# Designing a minibinder for a type I restriction modification specificity protein

The target is a type I restriction modification DNA specificity domain-containing protein from Gammaproteobacteria.

Target sequence: MQLKQGCLHRSKKTSGQQNLTIELCKKLPLPLPSIPEQKKIAQILSTWDQAITATERLLENSQQRKKGLMQQLLTGQKRLPGFEGEWEEFLIAELEDKGWLKLGRGKVISKKDIENKPGQYPIYSSSVKNDGLMGAYGEFMFDEELISWSVDGGGNFFYRPKHKFSVTNVSGYMRLDIDRLSYKFLAEQLAYLHERQAFNYQTKAHPSVIRKLYRVKIPSLREQQKIAQVLAVTDAEVAANQVRLECLKEEKKALMHQLLTGKRRVQVETEAA

Starting binder: MSEEAKEIVRILLKHYRSAKKAFEELLEFKKPKLPPEQYEALKKRIEKILSEVRKFIKEFIKEN

In silico complex, binder last:
């Protein structure tokens, strides 16, 4: 006979057989709380679900606000006060030929390399999830600001603030002449252009492909830096909502485990019964 | 300041206030869950982020 809700509804097993089954099945189902406790637990979890849903809406709203500003500011459609003149267009190849950027590829980093040199320095790869974060280990290729992109993962572009990290051989990277180009501005503009590009996933985004595929529009360095600063304000909002949402989900999971295992008892309101 | 600058300032302040509220709610959730030294480190990092955003907005207003 399978376990039923009958732990609260009077299981039909004999007491001796129930005890033996419990001892032999080390992974028994969690004990069911009383009916009043179940109702209070459901109310608590519902309140947490409402907070999670509200925070998901705030995150979505902040992402939409950022996208709106990106469309206006990264195209030159709307100019910040004090800036005029035409933006100059360049193919990525032209910027590299001028010496304003240099394309490269990451290194092969095997699972054995990671196991042999444990550590906390991030490794980025071609995944679109979690900004490409694949793992960590005890070496780093860079301790600098950078742009990276996915060679195998459809060519997404990422801004990398200064920190110690590596990228794998399925990622490319750009080094910029910071006297000419802003990392944050160009990373955001390339990400914007990529989203609108009908990129062929069967064609890998090798440096030679990137060189010829993307045509960027570049204002003065001062304008690039101001636009990047505006977008960084929107990034702070998006990041705040993302972190809050993750914390709410983790707290709900921990609370649910404690309540359903009996490690934490709910206080049921005083009943006149 | 120009109408364009006023609109940008309004947008930046909206983003700042939204980020500040979300970070304050994060700190409220974390306070009973973290050791005091870890909580204070998190709080200082968040205050630094918010302060840098405020500084940028104030400088933008002065320049325009």
């Amino acid at each position: 006979m399978q376990l039923k809700q009958g732990c609260l509804h009077r299981s039909k097993k004999t007491s001796g057989q129930q005890n033996l089954t419990i001892e032999l099945c080390k992974k028994l189902p969690l004990p069911l709380p009383s009916i009043p406790e179940q109702k209070k637990i459901a109310q608590i979890l519902s309140t947490w679900d409402q907070a999670i849903t509200a925070t998901e809406r705030l995150l979505e709203n902040s992402q939409q606000r950022k996208k709106g500003l990106m469309q206006q500011l990264l195209t030159g459609q709307k100019r910040l006060p004090g800036f005029e003149g035409e933006w100059e267009e360049f193919l990525i190849a032209e910027l590299e030929d001028k010496g304003w950027l240099k394309l490269g590829r990451g290194k092969v980093i095997s699972k054995k390399d990671i196991e042999n040199k444990p550590g906390q320095y991030p490794i980025y790869s071609s995944s679109v999830k979690n900004d490409g974060l694949m793992g960590a280990y005890g070496e780093f290729m860079f301790d600098e600001e950078l742009i990276s992109w996915s060679v195998d993962g459809g060519g997404n572009f990422f801004y990398r603030p200064k920190h110690k990290f590596s990228v794998t051989n399925v990622s490319g990277y750009m080094r910029l002449d910071i006297d000419r180009l802003s990392y944050k501005f160009l990373a955001e503009q390339l990400a914007y252009l990529h989203e609108r590009q009908a990129f062929n996933y069967q064609t890998k985004a090798h440096p030679s492909v990137i060189r010829k595929l993307y045509r960027v529009k570049i204002p003065s360095l001062r304008e690039q830096q101001k636009i990047a600063q505006v977008l960084a304000v929107t990034d702070a909002e998006v990041a705040a909502n993302q972190v809050r949402l993750e914390c709410l989900k983790e707290e709900k999971k921990a609370l649910m485990h404690q309540l359903l295992t009996g490690k934490r008892r709910v206080q049921v309101e005083t009943e006149a019964a | 300041m120009s109408e364009e600058a006023k609109e940008i300032v309004r947008i930046l302040l909206k983003h700042y206030r939204s980020a500040k509220k979300a970070f304050e709610e994060l700190l409220e959730f974390k306070k009973p869950k973290l050791p005091p030294e870890q909580y204070e480190a998190l709080k200082k990092r968040i205050e630094k982020i918010l302060s840098e955003v405020r500084k940028f907005i104030k400088e933008f207003i002065k320049e325009n």

All structures and binding effects here are computed predictions, not experimental observations.

## 1. V53N

V53, in the binder's second helix, packs against target V233. V53N is worth a look, because it greatly improves predicted binding, and it becomes the baseline. Asparagine still touches V233, and binder H15 now reaches that valine too. A polar, less hydrophobic side chain may let the helices settle better here.

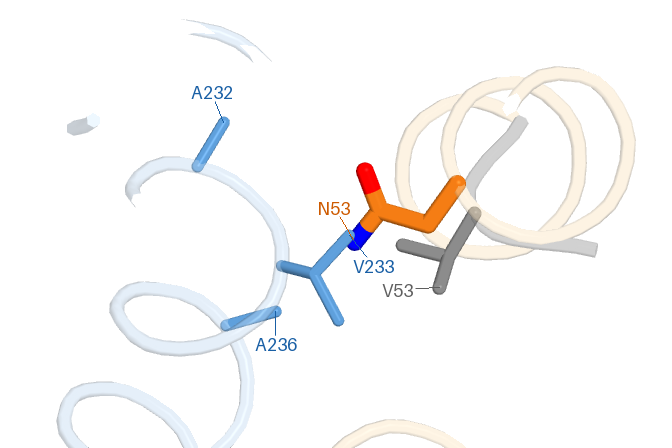
V53N near target A232, V233 and A236, with the old side chain gray, the new one orange and target residues blue. In every panel, a dashed line is a polar contact in that particular model; the text goes by what most predictions agree on, which may be fewer bonds.

## 2. N53M

The baseline's N53 rests on target V233. Grafting N53M onto the baseline sharply loosens its predicted grip, so asparagine stays. Methionine touches target V233 and A236, but binder H15 loses V233 and binder A19 loses A236. The longer side chain probably crowds its neighbors away.

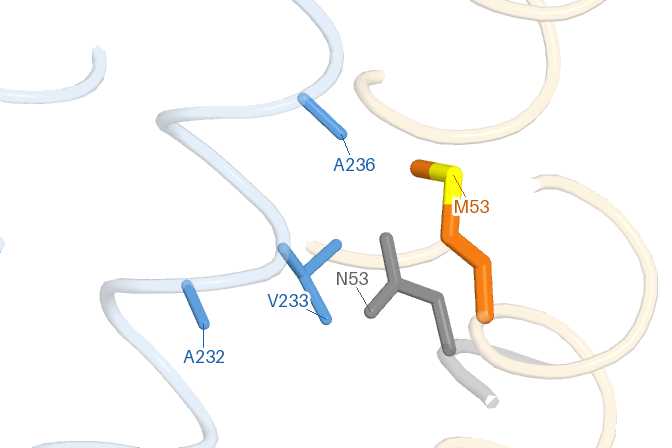
N53M near target A232, V233 and A236.

## 3. L12Q

L12, in the binder's first helix, lies against target V230 and V233. Given L12Q, the binder will likely bind far worse, and leucine is kept. The variant cannot be placed reliably on the target. Burying a polar amide against these valines is presumably costly.

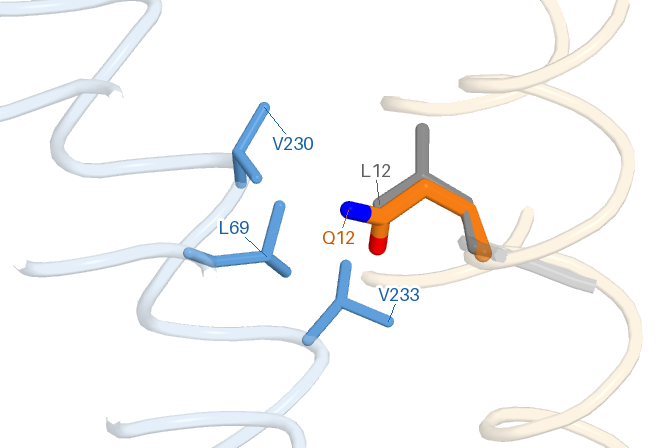
L12Q laid onto the earlier design's pose, near target L69, V230 and V233.

## 4. R45L

R45, in the binder's second helix, has no consistent contact with the target. Think of R45L as a major downgrade to predicted binding; it is dropped. No dependable binding arrangement emerges, and the contacts do not explain why.

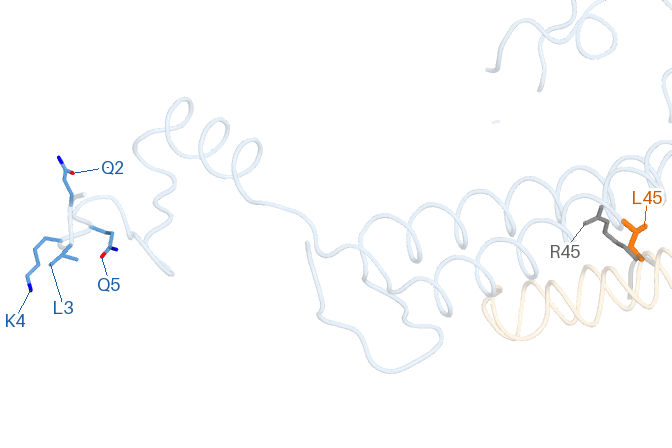
R45L with target Q2, L3, K4 and Q5.

## 5. I8M

Early in the first helix, binder I8 touches target L80 and P81, both in a loop. Compared with the baseline, I8M is predicted to enhance affinity greatly, and it is carried forward. Methionine keeps L80 but gives up P81. Its flexible, unbranched chain may fit better, though the contacts alone do not account for the gain.

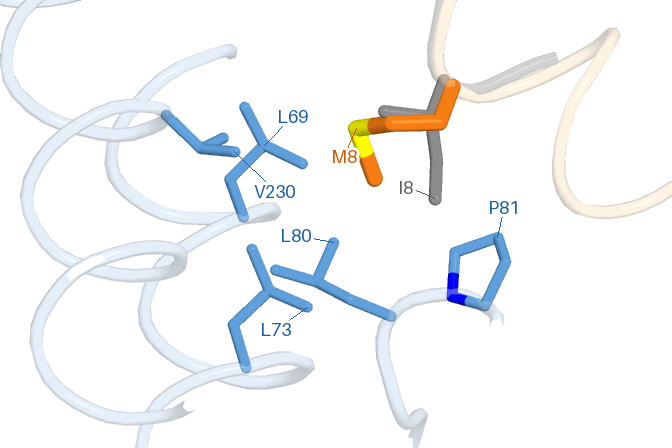
I8M near target L69, L73, L80, P81 and V230.

## 6. L26V

Further along that helix, binder L26 meets target V243 and C247. Introduce L26V and you get an improvement in predicted binding, so it joins the baseline. Valine keeps both partners and adds target R244, while binder F29 gains target L248. Packing is lost between binder I11 and target L69, and between binder K33 and target E251. The shorter side chain may let this stretch sit closer.

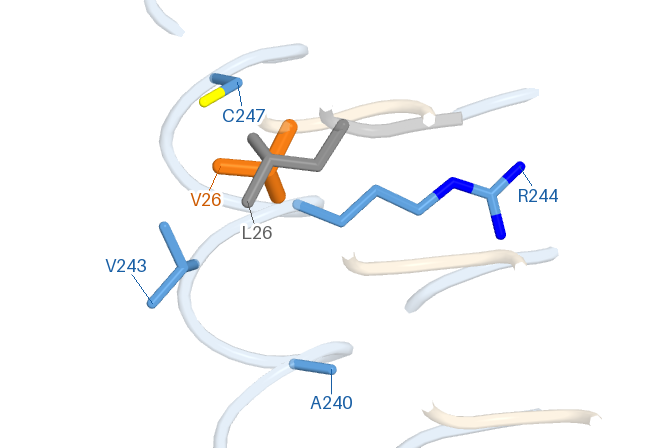
L26V near target A240, V243, R244 and C247.

## 7. E63K

Near the binder's C terminus, E63 forms salt bridges with target R222 and K226. E63K is worth a look, because reversing the charge hardly moves predicted binding. The baseline stands. Lysine loses the bridges and sits near the like-charged K226, which suggests that these peripheral pairs contribute little.

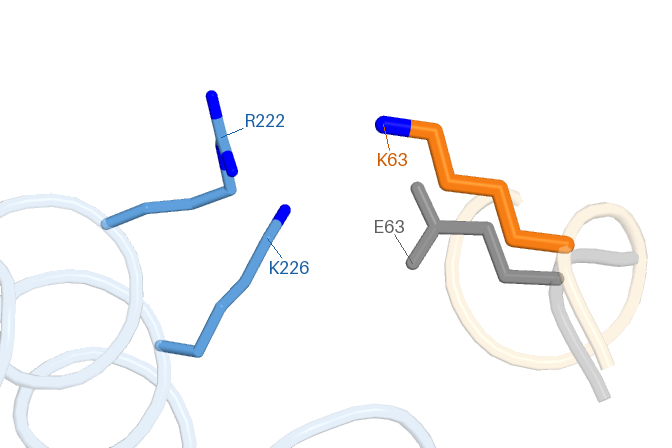
E63K near target R222 and K226.

## 8. A22F

Binder A22 faces target A240 from the first helix. Grafting A22F onto the baseline leaves its predicted grip about the same, and alanine remains. The ring adds target L58, N241 and R244, and binder M8 and F23 also gain contacts. However, binder F29 loses target W48 and binder F56 loses target V233, so gains and losses may cancel.

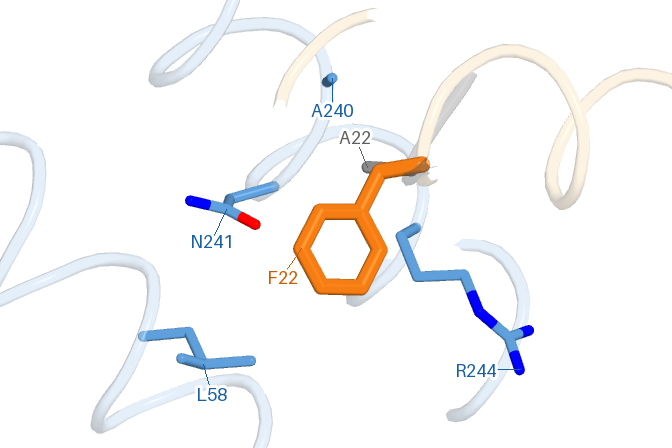
A22F near target L58, A240, N241 and R244.

## 9. F56P

In the second helix, binder F56 covers target Q229, V230 and V233. If the binder is given F56P, it will likely bind much worse, so the edit is discarded. Proline touches only Q229, the binder shifts, and its H15 and F23 lose target V233 and A236, respectively. Proline removes the aromatic surface and tends to disrupt helices; either could be responsible.

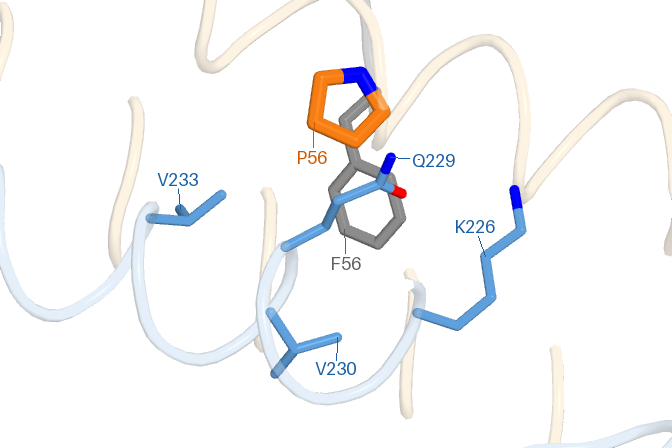
F56P near target K226, Q229, V230 and V233.

## 10. F23Y

Binder F23 lies over target A236 and A240. Think of F23Y as a roughly neutral edit for predicted binding; it is not adopted. Tyrosine retains only A240, and binder F29 loses target W48. The added hydroxyl seems tolerated but finds no hydrogen-bond partner on the target.

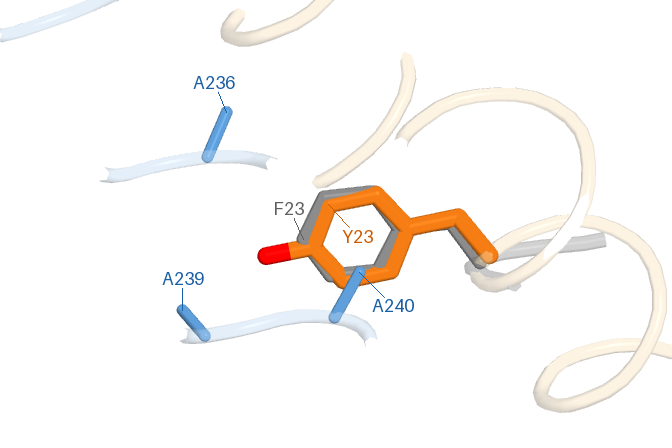
F23Y near target A236, A239 and A240.

## 11. S18Y

Binder S18, midway along the first helix, touches and hydrogen-bonds to target E237. Relative to the baseline, S18Y is predicted to roughly preserve affinity, and serine stays. Tyrosine leans on E237 without the hydrogen bond, while binder M8 gains target V230. That bond appears dispensable, or the new packing compensates.

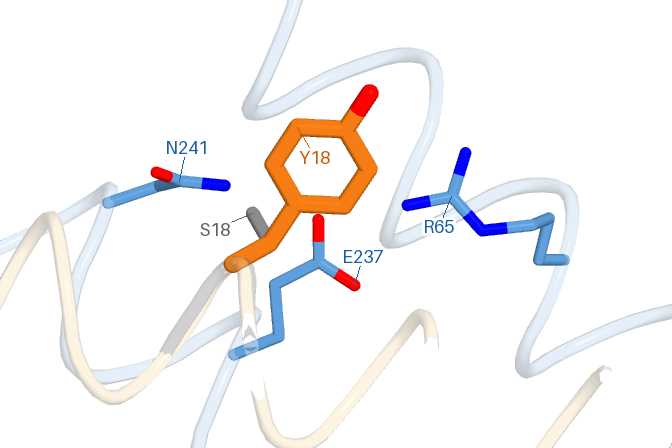
S18Y near target R65, E237 and N241.

## 12. A19I

Next door, binder A19 sits against target A236 and E237. Introduce A19I and you get a steep decline in predicted binding, so alanine is retained. Isoleucine keeps the same partners, but binder F23 loses A236, and a new salt bridge from binder K30 to target E250 does not rescue the design. The branched side chain probably wedges apart closely packed helices.

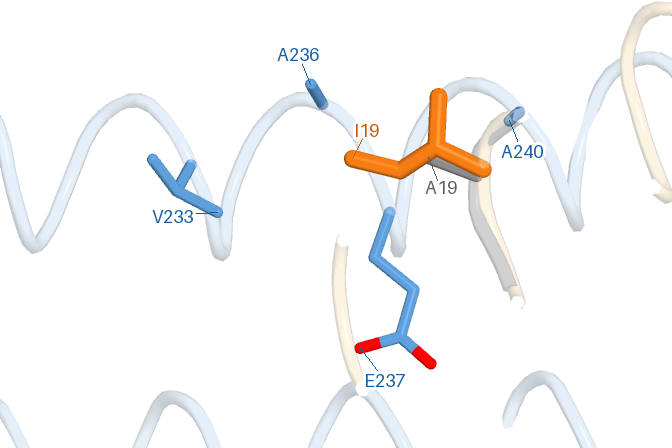
A19I near target V233, A236, E237 and A240.

## 13. F29L

Late in the first helix, binder F29 contacts target W48, C247, L248 and E251. F29L is worth a look, because removing the ring barely changes predicted binding. The baseline is unchanged. Leucine keeps every partner except E251, so an aliphatic side chain apparently serves this patch equally well.

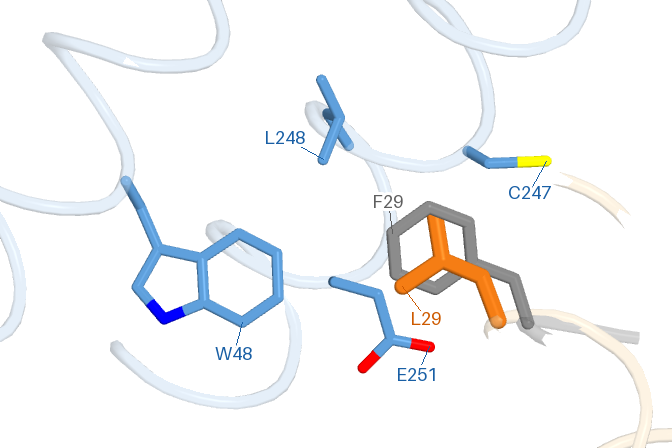
F29L near target W48, C247, L248 and E251.

## 14. E59L

Binder E59, in the second helix, only grazes target K226. Grafting on E59L leaves the predicted grip essentially unchanged, and glutamate stays. Leucine is just as marginal a contact, which may explain the indifference. Elsewhere, binder M8 gains target V230, while binder F29 loses target W48 and L248 and binder F56 loses target V233.

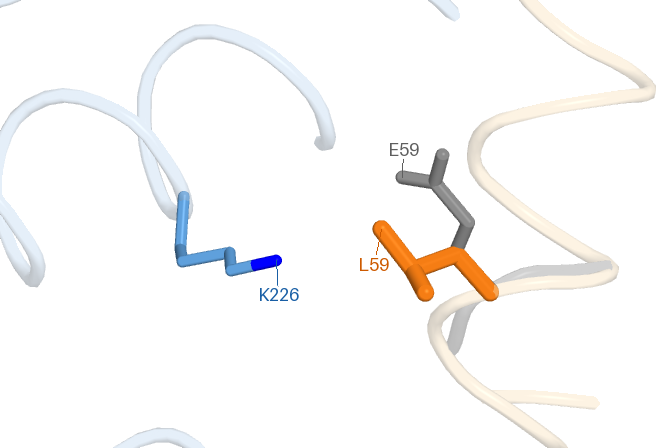
E59L near target K226.

## 15. K33R

Binder K33 forms a salt bridge with target E251. Given K33R, the binder will likely bind much as before, so lysine is kept. Arginine preserves the bridge, although binder F29 slips off target W48 and L248. Either positive side chain seems adequate.

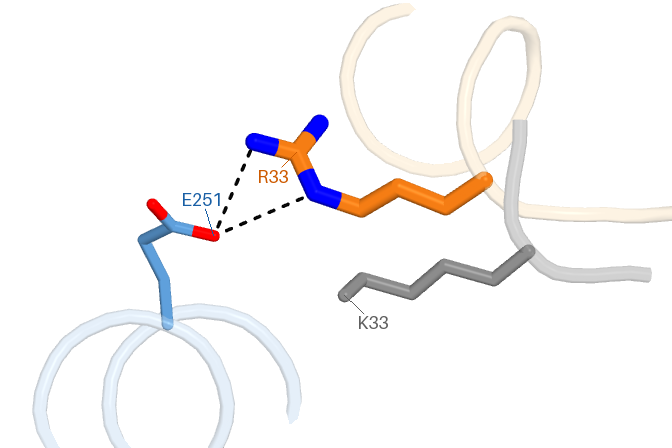
K33R near target E251.

## 16. N53S

Binder N53 still packs against target V233. Think of N53S as about neutral for predicted binding; asparagine remains. Serine only brushes target V233 and A236. Binder I11 and K30 gain contacts, while binder F23 and F56 each lose one. Since serine matches asparagine, and valine and methionine fare much worse, being small and polar seems to matter more here than direct packing.

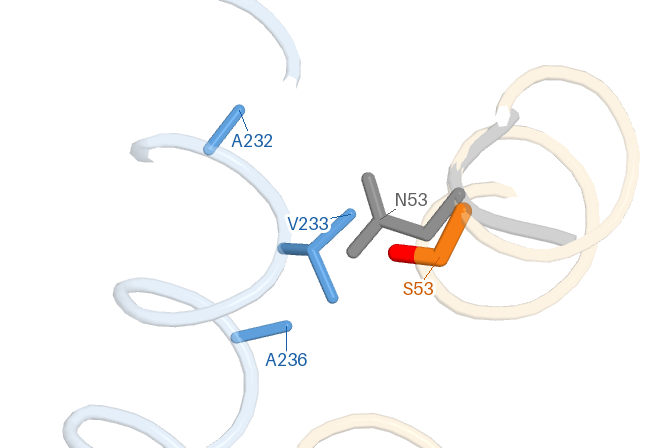
N53S near target A232, V233 and A236.

## 17. S18H

Binder S18 rests on target E237 and hydrogen-bonds to it. Compared with the baseline, S18H is predicted to keep affinity about level, and it is not taken up. Histidine preserves those contacts and adds a hydrogen bond to target R65. Binder K14 also packs against R65, and binder M8 gains target V230. With serine, tyrosine and histidine performing alike, hydrogen bonds from this position appear to count for little.

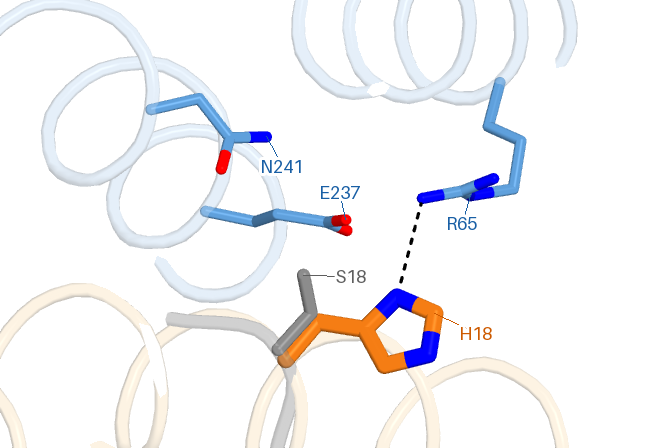
S18H near target R65, E237 and N241.

## What this target wants

The best design carries I8M + L26V + V53N and is predicted to bind far better than the start, with a confidently modelled interface.

Final binder: MSEEAKEMVRILLKHYRSAKKAFEEVLEFKKPKLPPEQYEALKKRIEKILSENRKFIKEFIKEN

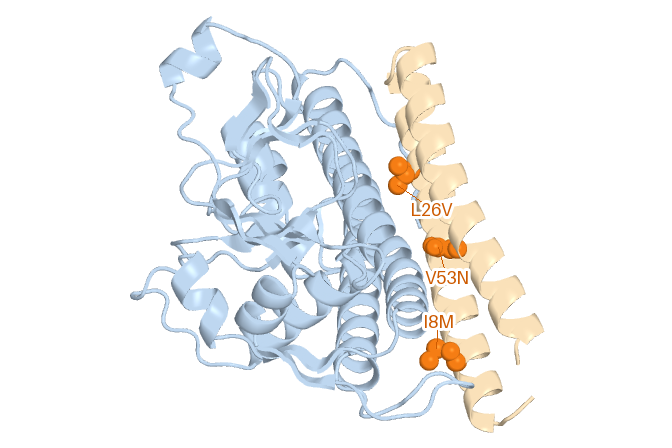
The final complex, with the target pale blue, the binder pale orange and the side chains that differ from the start as orange spheres.

The predictions favor a binder whose helices lie closely along the target helix running from Q229 to E251. Target V230 and V233 appear central, covered by the hydrophobic L12 and F56 of the binder. Binder H15 also touches V233 and hydrogen-bonds to target E237, though it is never edited. At the binder's position 8, methionine is favored over isoleucine against target L80.

Where the fit seems tight, the predictions favor compact binder side chains: alanine at 19, valine at 26, and asparagine or serine at 53. Binder positions 18, 22, 23, 29, 33, 59 and 63 tolerate the edits tried, but extra contacts there bring no clear predicted gain.

The changes they disfavor in the binder are a polar residue such as glutamine at 12, branched bulk at 19, valine or methionine at 53, and proline at 56. They also favor keeping binder R45 over leucine, even though it has no lasting contact with the target.